The target is a YCII-related domain-containing protein from Alphaproteobacteria.

Target sequence: MANFIIIYHAATSYPSSPEEGKANQAKWMQWTKDLGDAMINPGTPLGKSMMVSSDGVSETDTGLTGYTVVEAPDLDAAVEIAKGCPYLDMGAVEVAEMKSMGG

Starting nanobody, numbered sequentially along the chain: QVKLEESGGGLVQAGGSLRLSCAASGSLDVFIPVGWFRQAPGKEREFVADIKIRDGKTYYADSVKGRFTIYRDNYKNTVYLQMNSLKPEDTAVYYCNAVERFFGFYYWGQGTQVTVSS

Computed backbone of the complex, before any changes:
């Protein structure tokens, strides 16, 4: 078992009617229920982000809109969880293992 | 949690005016549109007007064009619906509505009653 971050990238579409909105919210409730204890951190939506480098600070739209942390046995399983994520109706998600730094 | 709170409803004579307010619990910047739907007894909820938060563009149902004006105050995180030349057919519960731009969630206020007497 390991932890995996699901990173939500900038949305390219949104629910366009109250009916689509209701269906979207139902999908989020169902996905959360299906994950149960595997949802380690439900995450938050993210606002404006700033890029900080040795060259300075700039405002950037890096495509970060939120995140969730899940537990899964391996990357393939975490990807299967992400395939069910309702965010896919709005944009892409990126899945990566949160590796231990221990030695 | 996002909360939308309506106020400004009431009883008014035909030809009169009311201004509805929808106060958001946080920044309006988290929404794509904020606007109003209404529901008369025995009827389906219908679109009235909205304003796109990013660019300020407004949209109106044909039945209210020229009589209703939607606008916002970003400092107060509030959207207003100025309703002029009110008619008995405008009688309804008016609901504030917003679509959250990160996950696409729809949010609704509790509703405020507008009653237009002849």
């Amino acid at each position: 078992m390991a932890n995996f971050i699901i990173i939500y990238h900038a949305a390219t579409s949104y629910p366009s009617s109250p009916e689509e909105g209701k269906a979207n919210q139902a999908k989020w409730m169902q996905w959360t229920k299906d994950l149960g204890d595997a949802m380690i951190n439900p995450g938050t939506p993210l606002g404006k982000s700033m890029m900080v480098s040795s060259d300075g600070v700039s405002e950037t739209d890096t495509g970060l809109t939120g995140y969730t942390v899940v537990e899964a046995p391996d990357l393939d399983a975490a990807v299967e969880i992400a395939k069910g994520c309702p965010y896919l109706d709005m944009g892409a998600v990126e899945v990566a293992e949160m590796k231990s730094m221990g030695g | 949690q996002v909360k939308l709170e309506e106020s400004g409803g009431g009883l008014v004579q035909a030809g009169g005016s009311l201004r509805l307010s929808c106060a958001a619990s946080g920044s309006l910047d988290v929404f794509i549109p904020v606007g109003w739907f209404r529901q008369a007894p025995g009827k389906e909820r219908e679109f009235v007007a909205d304003i796109k938060i990013r660019d300020g563009k407004t949209y109106y149902a044909d039945s209210v064009k020229g009589r209703f004006t939607i606008y916002r105050d970003n400092y107060k995180n509030t959207v207003y619906l100025q309703m002029n030349s009110l008619k008995p057919e405008d009688t309804a519960v008016y609901y504030c509505n917003a679509v959250e731009r990160f996950f696409g969630f729809y949010y609704w206020g509790q509703g405020t009653q507008v009653t237009v007497s002849s």

Every structure and outcome here is a computer prediction of the interface, and none is a laboratory measurement.

Q: What happens with aspartate in place of Phe103 and phenylalanine in place of Tyr106, both in the binder's CDR3 loop?

A: The pair is predicted to be very damaging. In the starting design, Phe103 rests against the target's Tyr8 and Trp28, while Tyr106 covers target Pro15, Ser17, Pro18 and Gly21 and hydrogen-bonds to the Ser17 backbone. The variant cannot be placed reliably. A charge beside aromatic rings and a missing hydroxyl could each be costly, and this step cannot separate them.

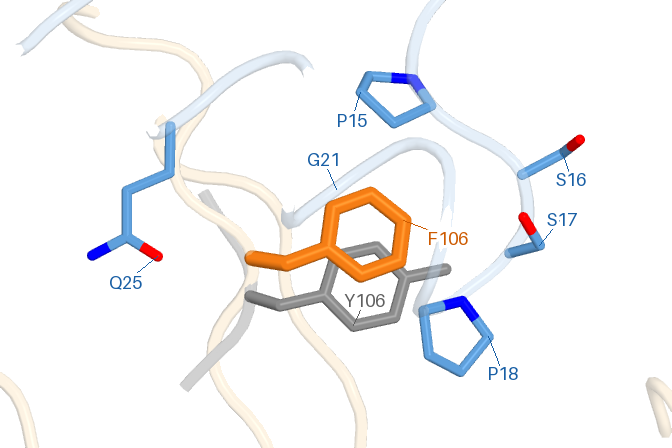
Phenylalanine (orange) in place of Tyr106 (gray), with target residues including Pro15, Ser17 and Pro18 in blue. Dashes in these pictures mark polar contacts in a single prediction; the discussion ignores those that don't recur across predictions.

Q: How does the starting design fare with tryptophan in place of Arg101, in CDR3?

A: This substitution is expected to hurt. Arg101 only grazes the target's Tyr14 and Met90, yet with tryptophan the binder's position becomes uncertain. Such faint contacts do not explain the loss, though the broad, rigid ring may be hard to accommodate.

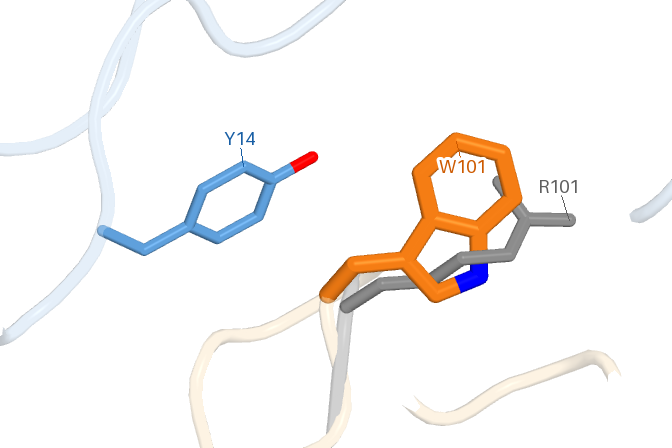
Tryptophan in place of Arg101, overlaid on the earlier design's pose, with target Tyr14.

Q: What about phenylalanine in place of Val99, near the beginning of CDR3?

A: The modelled interface deteriorates sharply. Val99 just brushes the target's Pro15, and the phenylalanine variant has no dependable binding arrangement. A ring needs much more room than valine, so it may crowd the target or shift the binder's own loop.

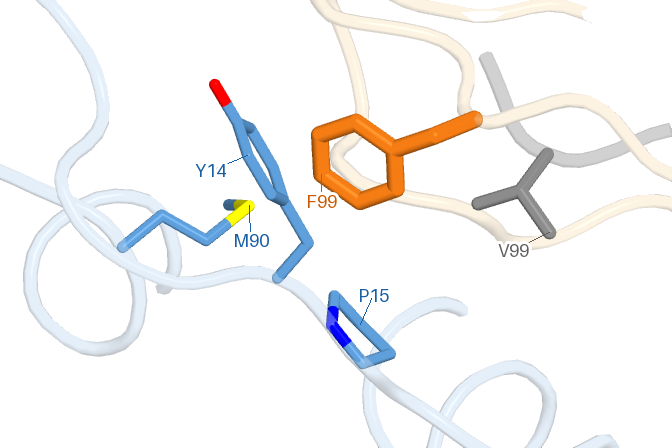
Phenylalanine in place of Val99, with target Tyr14, Pro15 and Met90.

Q: And leucine in place of the binder's Arg101?

A: It is predicted to be harmful. The arginine's light touch on target Tyr14 and Met90 gives way to a complex that cannot be modelled with confidence. Leucine is much smaller than tryptophan, so bulk alone is an unlikely explanation for both results. Both lack arginine's long reach and polar tip, which may matter.

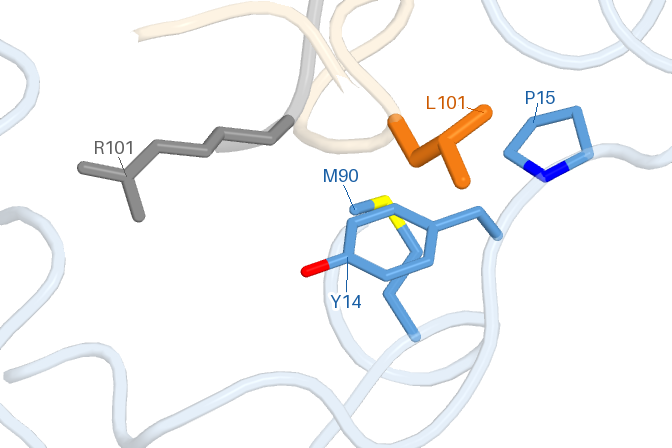
Leucine in place of Arg101, overlaid on the earlier design's pose, with target Tyr14, Pro15 and Met90.

Q: What does glycine in place of the binder's Tyr106 do?

A: It is predicted to destabilize the complex. Glycine has no side chain to lay over target Pro15, Ser17, Pro18 and Gly21, or to hydrogen-bond with the Ser17 backbone, and the docking becomes unclear. Proline rings pair well with aromatic faces, so this patch probably depends on that cover. The starting design remains the best design so far.

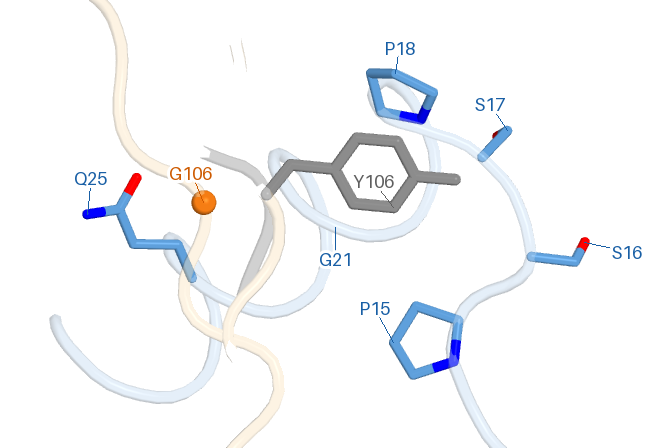
Glycine in place of Tyr106, with target residues including Pro15, Ser17, Pro18 and Gly21.

Q: What is the effect of tryptophan in place of that same Tyr106?

A: The modelled interface improves. Trp106 keeps the tyrosine's contacts with target Pro15, Ser17, Pro18 and Gly21 and extends to Ser16. The hydrogen bond moves from the backbone of Ser17 to that of Pro15. The larger ring seems to suit this stretch, where a loop meets a helix, by covering more of it while still offering a hydrogen-bond donor. Trp106 is carried forward.

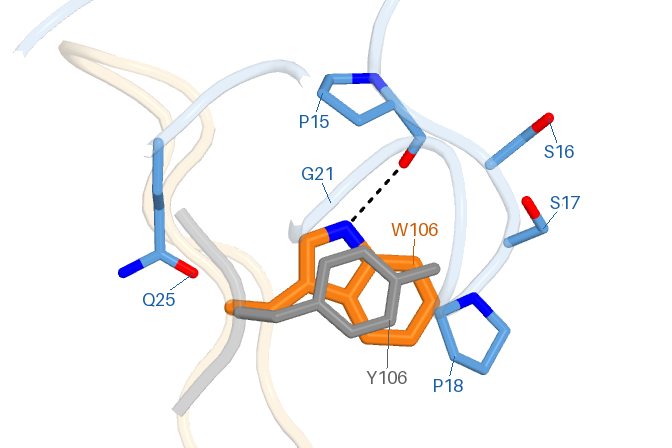
Tryptophan in place of Tyr106, with target residues including Pro15, Ser16, Ser17 and Pro18.

Q: With Trp106 present, how does leucine do in place of the binder's Phe103?

A: It is predicted to be advantageous. Like the phenylalanine, Leu103 leans on the target's Trp28 and hydrogen-bonds through its own backbone to Asn24 and Trp28. The differences lie elsewhere: binder Lys52 now meets target Tyr14, and binder Phe102 gains target Gly43 while losing Thr65. A smaller hydrophobic side chain may let the loop settle better. The best design so far now has Leu103 and Trp106.

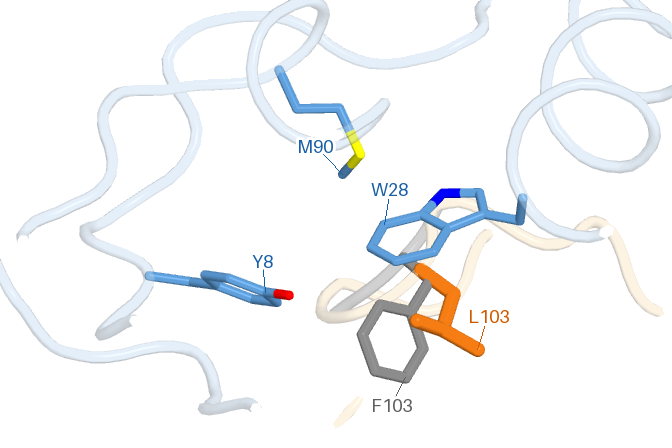
Leucine in place of Phe103, with target Tyr8, Trp28 and Met90.

Q: What follows from alanine in place of Pro33, in the binder's CDR1 loop?

A: The substitution is predicted to be harmful. Pro33 sits against the target's Tyr14, whereas alanine keeps no consistent contact with the target. Proline offers a ring to the tyrosine and also stiffens the backbone, and losing either feature could account for the decline.

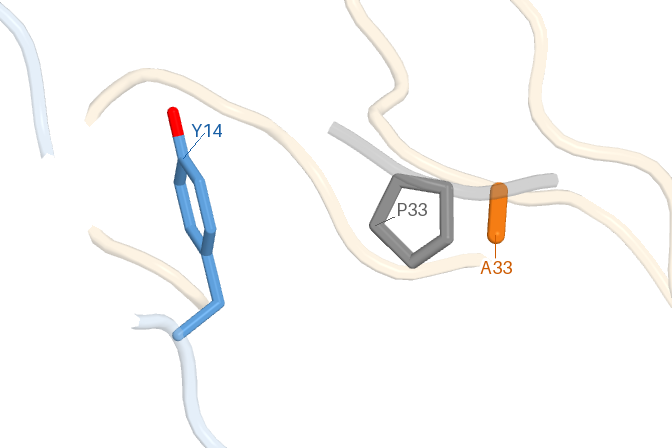
Alanine in place of Pro33, with target Tyr14.

Q: How does phenylalanine compare in place of the binder's Trp106?

A: It is expected to hurt. Phe106 touches the same target residues, Pro15 through Pro18 and Gly21, but the hydrogen bond to the Pro15 backbone disappears because phenylalanine has no side-chain donor. That bond probably contributes to tryptophan's advantage, perhaps along with its wider ring.

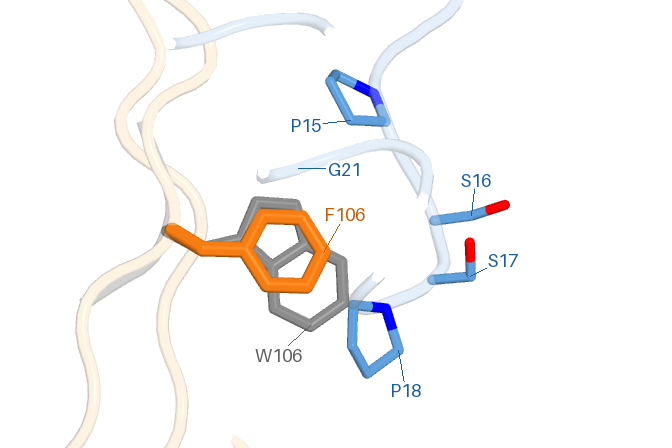
Phenylalanine in place of Trp106, with target Pro15, Ser16, Ser17, Pro18 and Gly21.

Q: What if the binder has serine in place of Pro33 and isoleucine in place of Phe102, in CDR3?

A: Together they are predicted to destabilize the complex severely. Beforehand, Pro33 meets target Tyr14, and Phe102 lies across target Tyr8, Gly43, Thr44, Pro45, Gly66 and Tyr67. Afterwards, no trustworthy pose emerges. A flat ring may fit this glycine-rich surface better than branched isoleucine does, but the loss of the proline could also be responsible.

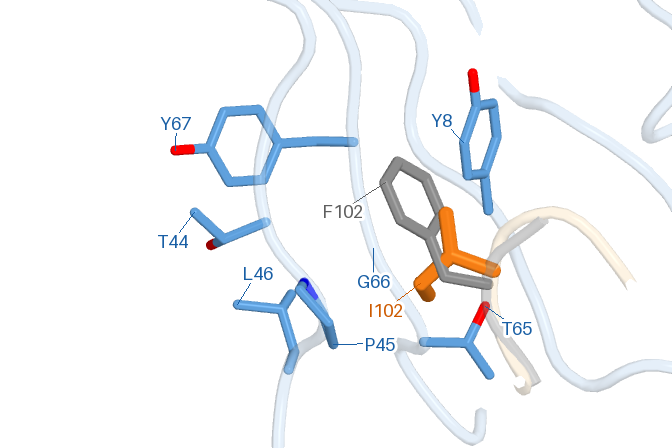
Isoleucine in place of Phe102, with target residues including Tyr8, Pro45, Gly66 and Tyr67.

Q: What comes of serine in place of the binder's Leu103?

A: It is predicted to be highly damaging. Leu103 presses on target Trp28 and makes backbone hydrogen bonds to Asn24 and Trp28, while the serine variant cannot be docked with any certainty. Serine could in principle make the same backbone bonds, so the likely loss is hydrophobic cover for Trp28, which leucine and phenylalanine both provide.

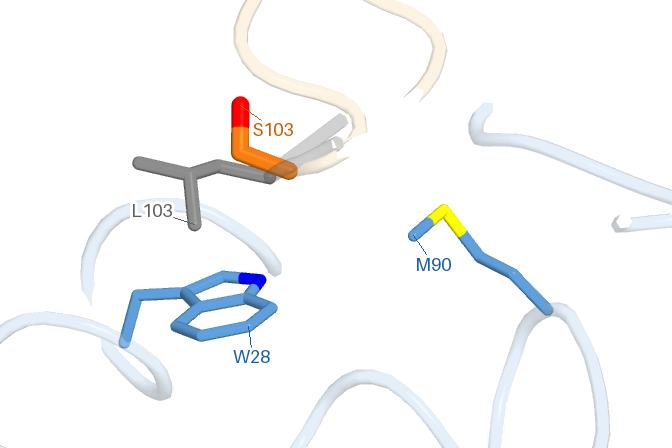
Serine in place of Leu103, with target Trp28 and Met90.

Q: And glycine in place of the binder's Pro33?

A: The modelled interface deteriorates. Gly33 has no lasting contact with the target, and binder Lys52 and Val99 also lose touch with target Tyr14. Glycine is far more flexible than proline, so the wider loss suggests that Pro33 helps hold this part of the binder in position.

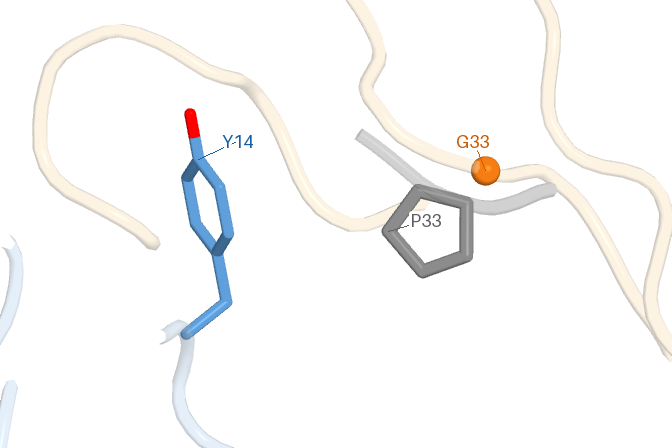
Glycine in place of Pro33, with target Tyr14.

Q: How does the binder respond to leucine in place of Phe102 together with valine in place of Trp106?

A: The combination is expected to hurt a great deal. It removes the ring lying on the target's Tyr8 and Pro45 patch, along with the ring that covers Pro15 through Pro18 and bonds to the Pro15 backbone. The binder's placement is left in doubt. Smaller aliphatic side chains probably cover these surfaces poorly, though the share due to each is unknown.

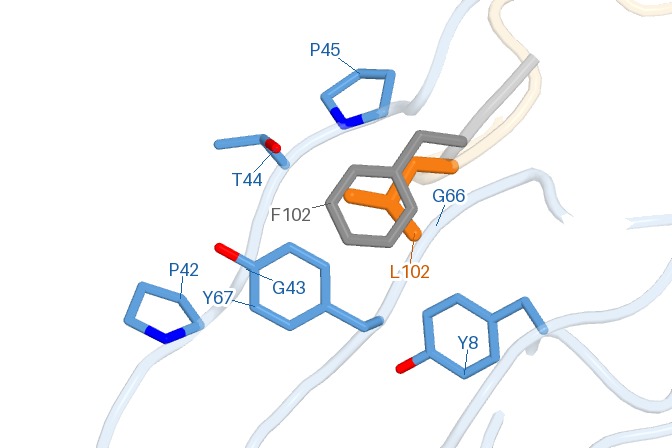
Leucine in place of Phe102, with target residues including Tyr8, Gly43, Pro45 and Tyr67.

Q: What does aspartate do in place of Glu100, in the binder's CDR3?

A: It is predicted to be tolerated, with essentially no change. Glu100 skims the target's Pro45, and Asp100 skims Met90 instead. The charge is conserved and neither side chain engages much, which plausibly explains the even result. The best design so far keeps Glu100.

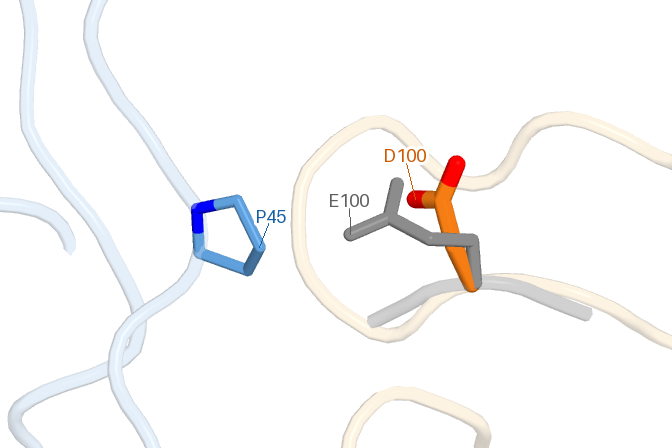
Aspartate in place of Glu100, with target Pro45.

Q: What about leucine in place of both Pro33 and Trp106 in the binder?

A: This step is predicted to be very harmful. The Pro33 contact with target Tyr14 and the Trp106 contacts around target Pro15 and Pro18 give way to an unresolved pose. Leucine supplies neither proline's rigidity nor tryptophan's flat face and donor. Other single substitutions at each position are already unfavorable, so both may contribute.

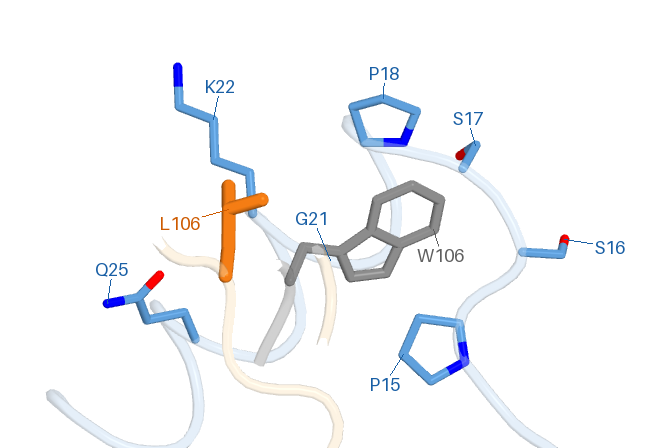
Leucine in place of Trp106, with target residues including Pro15, Ser17, Pro18 and Gly21.

Q: What happens with glutamate in place of Gly104, in the binder's CDR3?

A: The modelled interface deteriorates badly. Gly104 hydrogen-bonds through its backbone to the target's Asn24, and with glutamate no convincing complex forms in the prediction. There may be no room for a charged side chain so close to the target helix, or the loop may need a bend that glycine makes most easily.

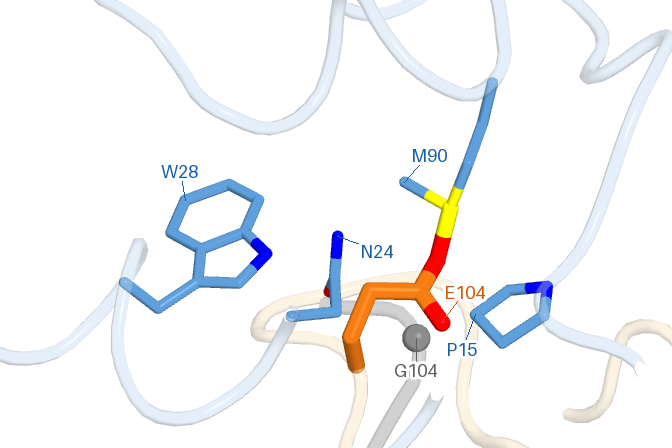
Glutamate in place of Gly104, with target Pro15, Asn24, Trp28 and Met90.

Q: How does threonine fare in place of the binder's Arg101?

A: It is predicted to destabilize the complex strongly. In the best design so far, Arg101 hydrogen-bonds to the backbone of target Leu46, while the threonine variant has no reliable pose. Threonine is polar but probably too short to reach that backbone, and its branching may also disturb the loop.

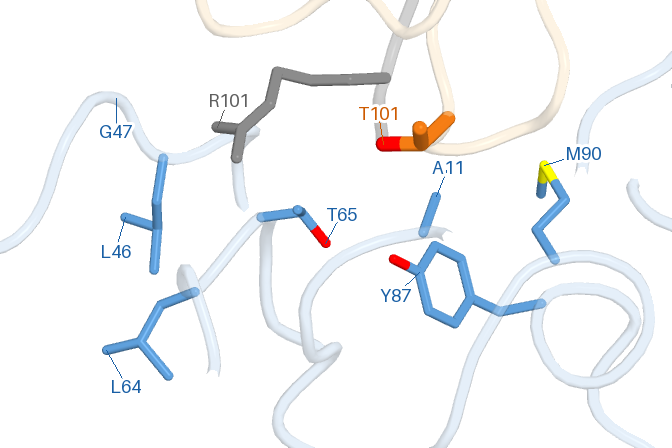
Threonine in place of Arg101, with target residues including Leu46, Thr65 and Met90.

Q: What is the effect of tyrosine in place of Arg101 together with leucine in place of Phe105, both in the binder's CDR3?

A: The pair is predicted to be helpful and is carried forward. Tyr101 preserves the hydrogen bond to the target's Leu46 backbone and also nestles against Tyr14, Pro45, Leu46 and Thr65. Leu105 keeps the phenylalanine's contact with target Gln25 but gives up Trp28, and binder Pro33, Lys52 and Val99 all lose target Tyr14. Like arginine, tyrosine carries a donor at the tip of a long side chain, which tryptophan, leucine and threonine do not. That makes it a plausible source of the gain, but neither substitution is tried alone, so credit belongs to the pair.

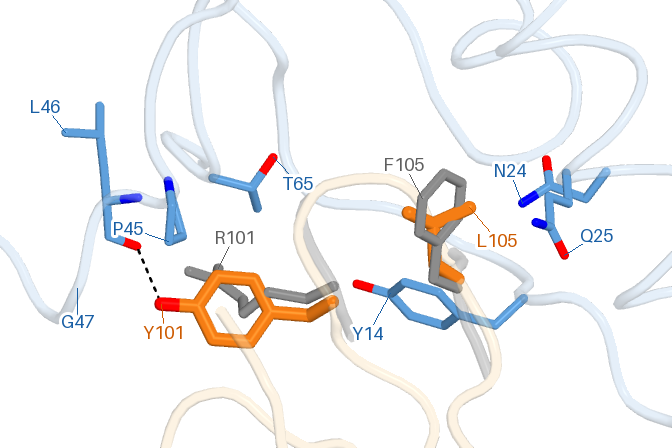
Tyrosine in place of Arg101 and leucine in place of Phe105, with target residues including Tyr14, Gln25, Pro45, Leu46 and Thr65.

The best design overall carries Tyr101, Leu103, Leu105 and Trp106. It is predicted to be far better than the starting design, and its interface is modelled with confidence.

Final sequence: QVKLEESGGGLVQAGGSLRLSCAASGSLDVFIPVGWFRQAPGKEREFVADIKIRDGKTYYADSVKGRFTIYRDNYKNTVYLQMNSLKPEDTAVYYCNAVEYFLGLWYWGQGTQVTVSS

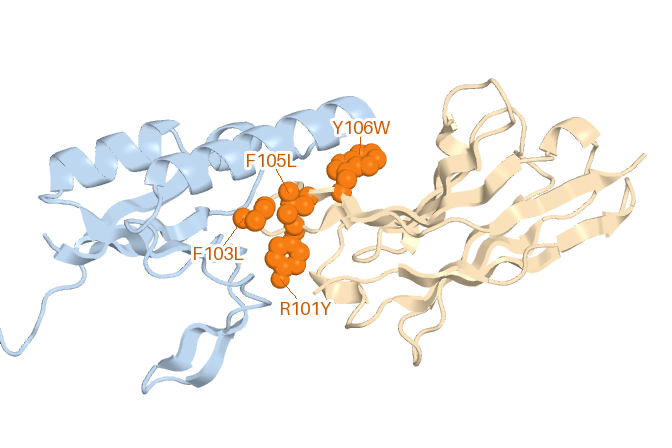
The whole final complex, with the target pale blue, the binder pale orange and the side chains that differ from the start as orange spheres.

Against this target, the predictions favor an interface carried mainly by binder positions 101 to 106. At 106 they favor tryptophan, whose broad ring covers the target's Pro15 to Pro18 stretch and hydrogen-bonds to its backbone. At 103 they favor a hydrophobic side chain against target Trp28, with leucine ahead of phenylalanine, followed by glycine at 104 beside target Asn24. Position 101 appears to need a long side chain with a donor at its tip for the target's Leu46 backbone, and tyrosine does best when paired with Leu105 against target Gln25. Phe102 is worth keeping on the target's Tyr8 and Pro45 patch, although it is only ever replaced alongside another substitution.

Around this core, binder Ile32 touches target Tyr14, and framework residues Phe37 and Trp108 meet target Pro18. Proline is favored at binder position 33, though its own contact is absent from the final model, and position 100 accepts either acidic residue. The predictions argue against a bulky ring at 99, tryptophan, leucine or threonine at 101, a small polar side chain at 103, glutamate at 104, and anything at 106 that gives up the ring or its hydrogen bond.